The target is an ABC transporter domain-containing protein.

Target sequence: MLDGKPLSSTGPDRIMVFQEGALFPWLNVQDNVEYGLKIAGIPKEKRNEISNRYLDMMQLTQFATSFTYQLSTGMKQRVAIARALVMDPDVLLMDEPFAALDAQTRDLLLVEMQLIWQKTKKTIVFVTHNVAEAVMLGTRVLVFSHRPATIKKEVKIDYRRPRVVEDENLLQYQKKILAELRPEVKK

Starting minibinder sequence: MSLFDGPFFLVFMDDKALKIKKEIQELLQSKIENEEEYEDIADLFKEVAKKYGVKATILPIRNKKKR

This is the structural model for those sequences.
Amino acid sequence: MLDGKPLSSTGPDRIMVFQEGALFPWLNVQDNVEYGLKIAGIPKEKRNEISNRYLDMMQLTQFATSFTYQLSTGMKQRVAIARALVMDPDVLLMDEPFAALDAQTRDLLLVEMQLIWQKTKKTIVFVTHNVAEAVMLGTRVLVFSHRPATIKKEVKIDYRRPRVVEDENLLQYQKKILAELRPEVKK
Amino acid sequence: MSLFDGPFFLVFMDDKALKIKKEIQELLQSKIENEEEYEDIADLFKEVAKKYGVKATILPIRNKKKR
Repeated sequence: MLDGKPLSSTGPDRIMVFQEGALFPWLNVQDNVEYGLKIAGIPKEKRNEISNRYLDMMQLTQFATSFTYQLSTGMKQRVAIARALVMDPDVLLMDEPFAALDAQTRDLLLVEMQLIWQKTKKTIVFVTHNVAEAVMLGTRVLVFSHRPATIKKEVKIDYRRPRVVEDENLLQYQKKILAELRPEVKK
Repeated sequence: MSLFDGPFFLVFMDDKALKIKKEIQELLQSKIENEEEYEDIADLFKEVAKKYGVKATILPIRNKKKR
């Protein structure tokens, strides 16, 4: 299905996913970030104000007029996140947001996501298969088994941010989580 | 390939999302009780957002492997 299914509601509690993962190659960075604002009818002056703030936050201001083919994979992901955040959601839900990135680019974005979270104070929830990503970003991690997917454990990571990949204390959290999955693999 | 085909982690960057956590747990438990599964995590997230009743944005990044 190309588009998410629109949901009818009686109030302002709209939610939707309409192909927000892919950037539009005929739009530059700023136009991509502003797309949802434009559809919502936000005037150009106002949407430029909003988009410039998020471009600055994502360190993309210098690339505002660039097109997607001129961007690295990591830059494309930053644009996608900015596009979602400009809509001012109460909650940002992400489906494997780092999966397409090489390790170096991913590790950099993981640090940046912590800074963005600290600045925006938004509730951010995401799914990953990568335990390192979960430990790098998570305050609370739900560990799901193989099929049928059941919650095996809930792990709280009470560790200060910003976290970096080289921090050996975070490896203990990874080991704890991976130990919960061992019986699933042997079956 | 569904996300639910392998082990995965649902990651909350803060502790304030307890209601979202509870809704996810209830939705998944209901599927298990009916011997069903979500085919895509985006479908779970859509139901969470609807039931939670707040403005949520879902960012589905599913770059499939191409060979």

All structures and binding outcomes here are computed predictions, not measurements.

Q: Could you say whether changing binder leucine 10 to glutamate and lysine 50 to arginine is favourable for binding?

A: No, it is predicted to be highly unfavourable, so the starting design remains the template, the best design so far. In the template, Leu10 on the first strand rests against target Val125, Leu142 and Phe144, and Lys50 on the second helix touches target Leu7. The mutant cannot be placed reliably. A charge in that hydrophobic patch is a plausible cause, though neither change is tested alone.

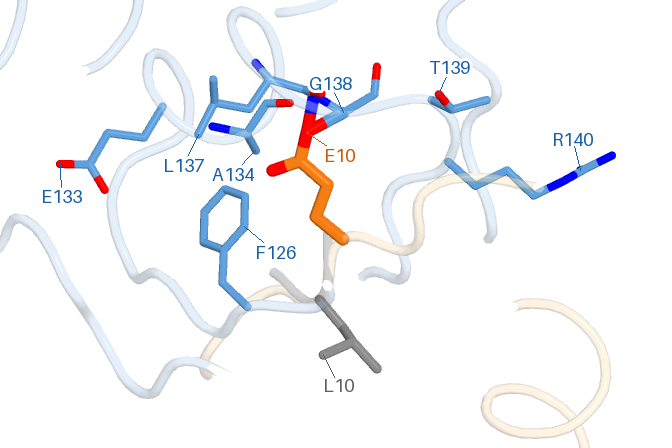
Leucine 10 to glutamate, with the old side chain gray, the new one orange, and target residues including Phe126, Ala134 and Arg140 blue. Only one of the repeated predictions is pictured each time, with dashes for its possible hydrogen bonds; a bond that most other predictions lack is treated as absent in the text.

Q: Does the mutant with phenylalanine 8 to isoleucine and valine 11 to isoleucine represent an improvement?

A: No, a predicted regression. On the binder's first strand, Ile8 keeps the backbone hydrogen bond to target Phe144 but loses the ring's packing against target Val127, His129 and Phe144. Binder Ile11 adds contacts with target Thr128 and Leu137, which apparently do not compensate.

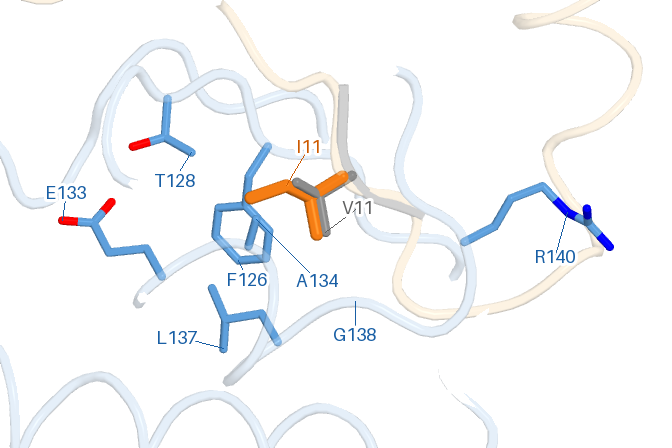
Valine 11 to isoleucine, with target Phe126, Thr128, Ala134 and Leu137.

Q: Do leucine 3 to tryptophan and leucine 18 to alanine leave binding unchanged?

A: Yes, predicted binding is essentially unchanged, and the template stays. Binder loop residue Leu3 lies against target Glu96, Val127 and His129. Tryptophan also reaches target Thr128 and hydrogen-bonds to Asp95, without evident benefit. Position 18, on the binder's first helix, gives up only a glancing contact with target Arg140.

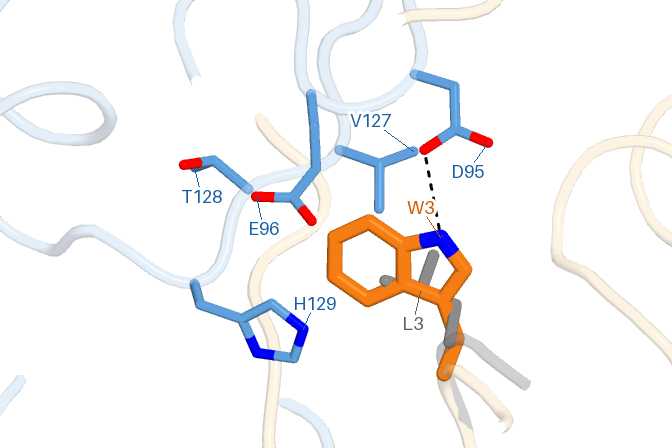
Leucine 3 to tryptophan, with target Asp95, Glu96, Val127 and His129.

Q: Is binding enhanced by glycine 6 to isoleucine with valine 11 to tyrosine?

A: No, it is predicted to be diminished. Binder Ile6 settles against target His129, which the loop glycine only brushes. Binder Tyr11 keeps valine's contacts with target Phe126 and Ala134 and extends to others, including Glu133 and Leu137. The added contacts do not explain the decline; crowding or lost glycine flexibility might.

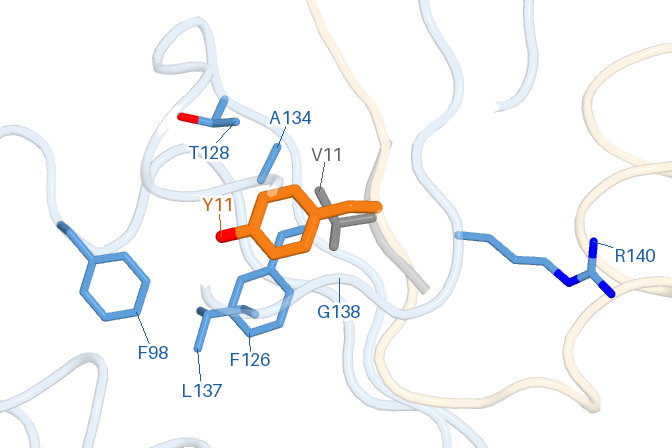
Valine 11 to tyrosine, with target Phe126, Thr128, Ala134 and Leu137.

Q: If the binder carried glycine 6 to glutamine and methionine 13 to leucine, would binding get stronger?

A: No, modelled binding stays about the same, and neither change is kept. Binder Gln6 leans on target His129. Binder Leu13, also in a loop, preserves methionine's contacts with target Trp117, Ile124, Phe126 and Leu137, suggesting that either hydrophobic side chain suits this pocket.

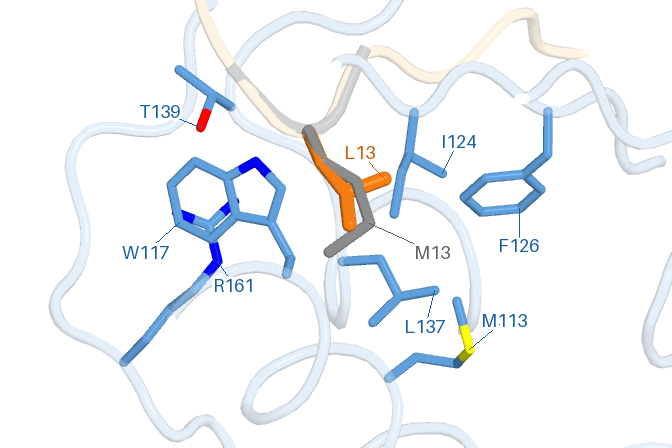
Methionine 13 to leucine, with target Trp117, Ile124, Phe126 and Leu137.

Q: Would you call valine 11 to isoleucine with aspartate 14 to lysine favourable?

A: No, the prediction is strongly unfavourable. In the template, Val11 touches target Phe126 and Ala134, and loop residue Asp14 touches target Trp117. The mutant has no dependable bound arrangement. Since the earlier Ile11 mutant still docks, suspicion falls on the charge reversal, without proof.

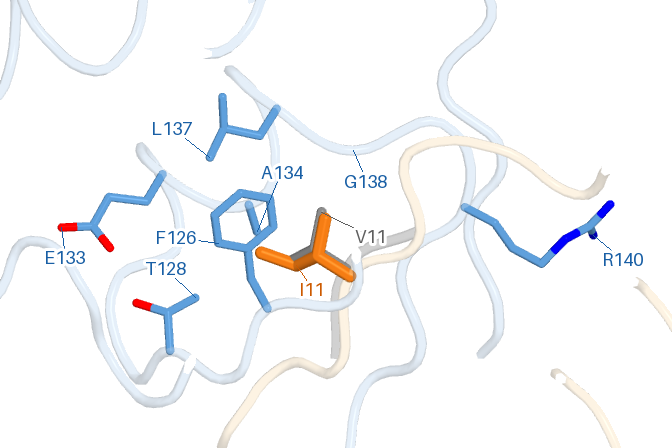
Valine 11 to isoleucine, with target Phe126, Glu133, Ala134 and Arg140.

Q: Is leucine 3 to glutamine with isoleucine 58 to serine an improvement?

A: No, computed binding regresses. Binder Gln3 loses leucine's hold on target Glu96, Val127 and His129. On the binder's second strand, Ser58 gives up target Leu93 and merely grazes Val17 and Gln19. Both polar replacements remove packing, which probably accounts for the decline.

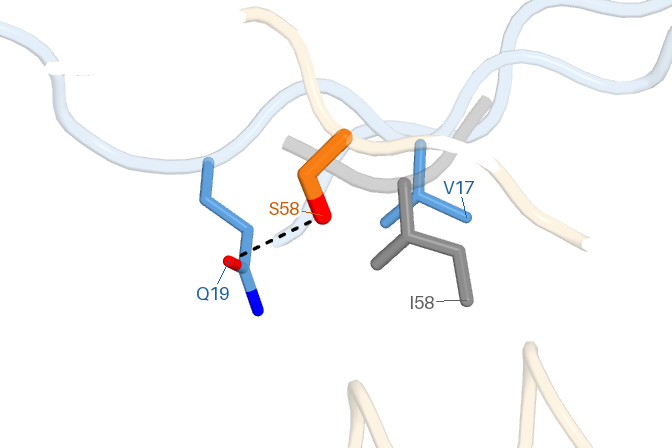
Isoleucine 58 to serine, with target Val17 and Gln19 and the old binder overlaid on the new pose.

Q: Is binding unchanged by lysine 55 to asparagine and alanine 56 to tyrosine?

A: Yes, the prediction is about level, so the template stands. Binder Asn55 loses lysine's contact with target Pro89 and the hydrogen bonds around it, while Tyr56 on the second strand only skims the target, as alanine does. New contacts from the binder's second helix to target Val17 and Gln19 may offset the loss.

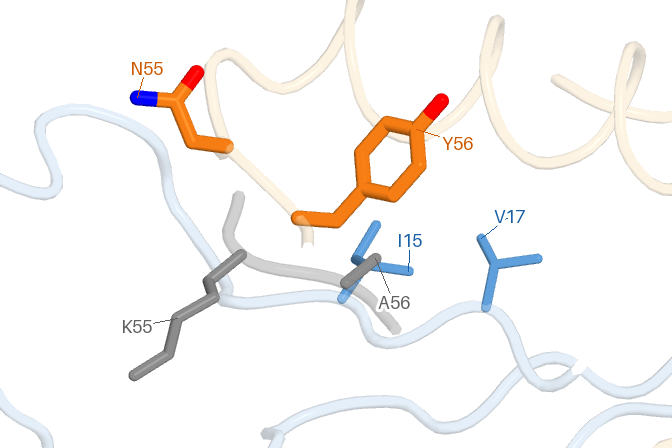
Lysine 55 to asparagine and alanine 56 to tyrosine, with target Ile15 and Val17 and the old binder overlaid on the new pose.

Q: Do leucine 10 to threonine and isoleucine 58 to phenylalanine enhance binding?

A: No, they diminish predicted binding. Binder Thr10 keeps its backbone bond but no longer packs against target Val125 and Leu142, and binder Phe58 loses the contact with target Leu93. Together with the earlier mutants, this suggests that both strand positions prefer sizeable aliphatic side chains.

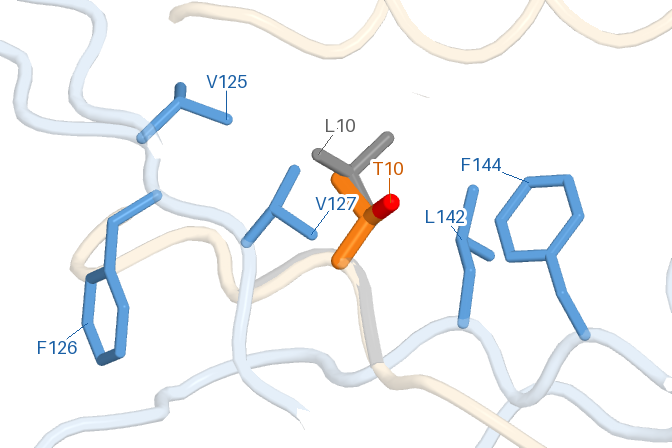
Leucine 10 to threonine, with target Val125, Leu142 and Phe144.

Q: If the binder carried threonine 57 to isoleucine and proline 60 to lysine, would binding get stronger?

A: Yes, it is predicted to strengthen, and this mutant becomes the template. On the second strand, Ile57 keeps threonine's contacts with target Ala84, Pro89 and Leu92 and adds the hydrophobic Phe18 and Met87. Where binder Pro60 hardly engages, Lys60 forms backbone hydrogen bonds with target Phe18, Glu20 and Gly21. Proline lacks a backbone NH, so replacing it plausibly helps strand pairing, though either change could supply the gain.

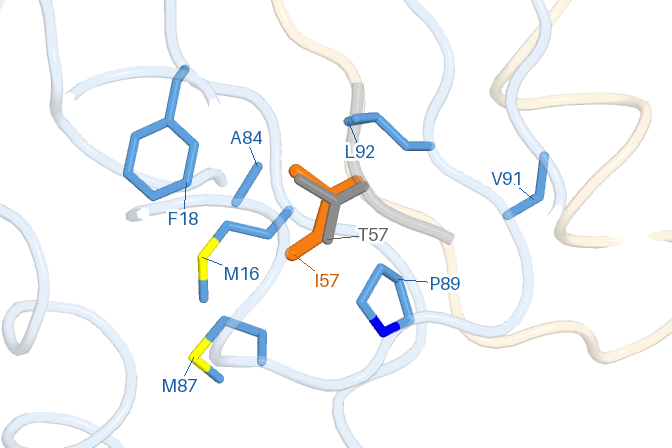
Threonine 57 to isoleucine, with target Phe18, Ala84, Met87 and Leu92.

Q: Could you say whether phenylalanine 4 to tyrosine with isoleucine 57 to tyrosine is favourable?

A: It is predicted to be neutral and is not kept. Binder loop residue Tyr4 retains target Ala149 and adds packing against Arg147. Binder Tyr57 meets the same target residues as isoleucine, so that pocket seems to accept a ring without rewarding it.

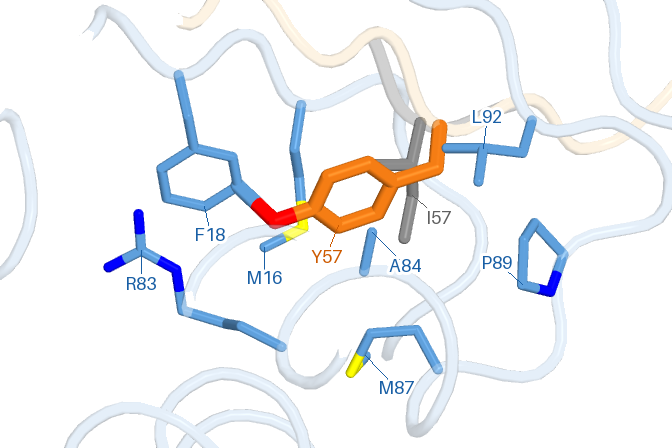
Isoleucine 57 to tyrosine, with target Phe18, Ala84, Met87 and Pro89.

Q: Does valine 54 to leucine with isoleucine 61 to phenylalanine represent an improvement?

A: Yes, a predicted improvement, and both loop changes join the template. Binder Leu54 touches target Asp90 just as valine does. Binder Phe61 gives up target Glu96 and a backbone bond to Asp95, keeps Pro97, and gains Gly21, Gln77 and Met94. The ring's broader packing is the likelier contributor, although it is not tested separately.

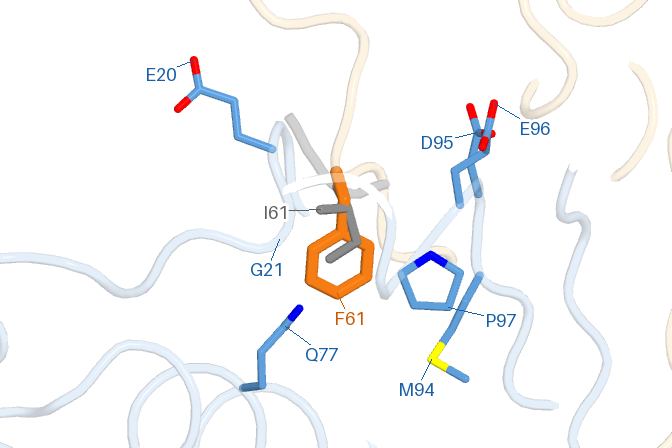
Isoleucine 61 to phenylalanine, with target Gly21, Gln77, Met94 and Pro97.

Q: Do aspartate 15 to asparagine and lysine 51 to glutamine leave binding unchanged?

A: No, predicted binding goes down. Binder loop residue Asp15 forms salt bridges with target Arg140 and Lys156, whereas neutral asparagine manages only a hydrogen bond to Arg140. Position 51 on the binder's second helix makes no lasting contact in either form, which points to the lost negative charge.

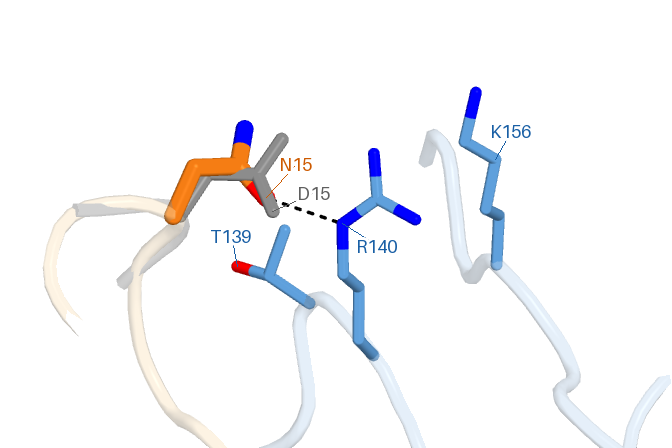
Aspartate 15 to asparagine, with target Thr139, Arg140 and Lys156.

Q: Is binding enhanced by glutamate 37 to lysine with leucine 59 to phenylalanine?

A: No, it is expected to be diminished. Reversing the charge at binder loop position 37 removes a salt bridge to target Arg147, and binder Asp5 loses its bridge there too. Binder Phe59 keeps leucine's strand contacts and adds target Ala80, so the lost charge pairing seems the likelier cause.

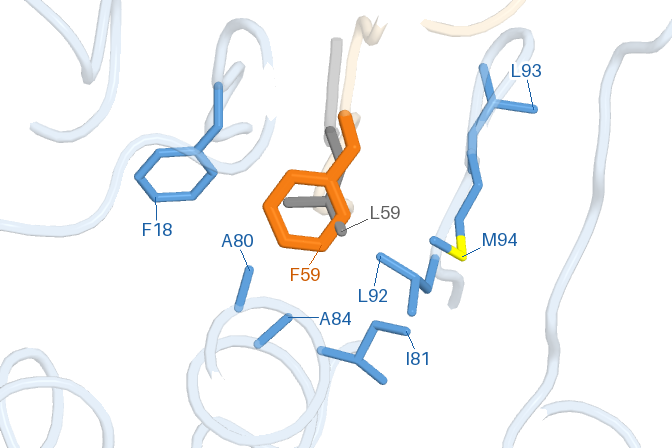
Leucine 59 to phenylalanine, with target Phe18, Ala80, Leu92 and Met94.

Q: With phenylalanine 8 to isoleucine and valine 11 to methionine, would binding get stronger?

A: No, it is predicted to weaken instead. Binder position 8 loses its packing against target His129 and Phe144, and position 11 against target Phe126 and Ala134. Both also lose their backbone hydrogen bonds, suggesting that the first strand no longer seats properly.

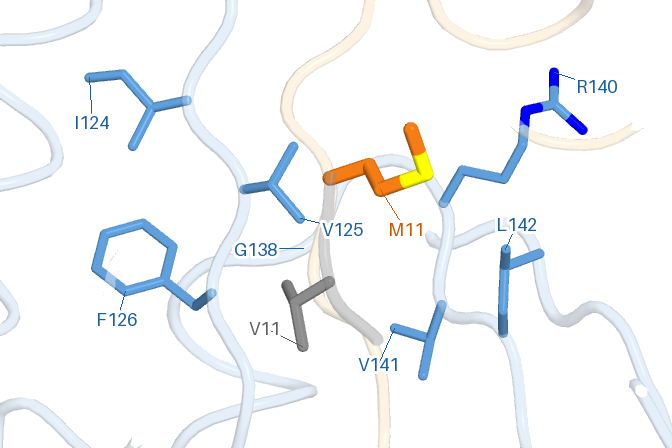
Valine 11 to methionine, with target Ile124, Val125, Phe126 and Arg140.

The best design overall carries threonine 57 to isoleucine, proline 60 to lysine, valine 54 to leucine and isoleucine 61 to phenylalanine. Its predicted binding is far better than the starting design's.

Final sequence: MSLFDGPFFLVFMDDKALKIKKEIQELLQSKIENEEEYEDIADLFKEVAKKYGLKAIILKFRNKKKR

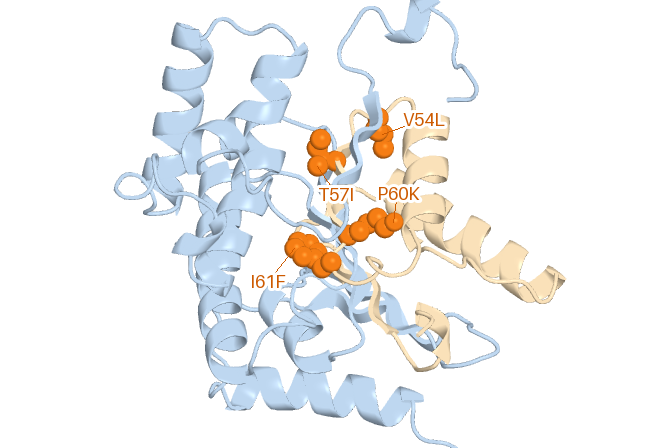
The whole final complex, with the target pale blue, the binder pale orange and the changed side chains as orange spheres.

The predictions favour a binder whose two strands pair with the target's backbone and cover its hydrophobic surfaces. Along the first, they favour an aromatic ring at 8, leucine at 10 and compact valine at 11, followed by methionine or leucine at 13. Binder Phe9 is extensively packed but never varied. Along the second, they favour a hydrophobic side chain at 57, aliphatic ones at 58 and 59, a backbone free to hydrogen-bond at 60, and a ring at 61. Acidic side chains at binder positions 5, 15 and 37 complement target Arg140, Arg147 and Lys156.

The predictions argue against polar replacements at binder positions 3, 10 and 58, larger side chains at 11, and giving up the acids at 14, 15 or 37. Because the changes come in pairs, each single-position preference remains an inference.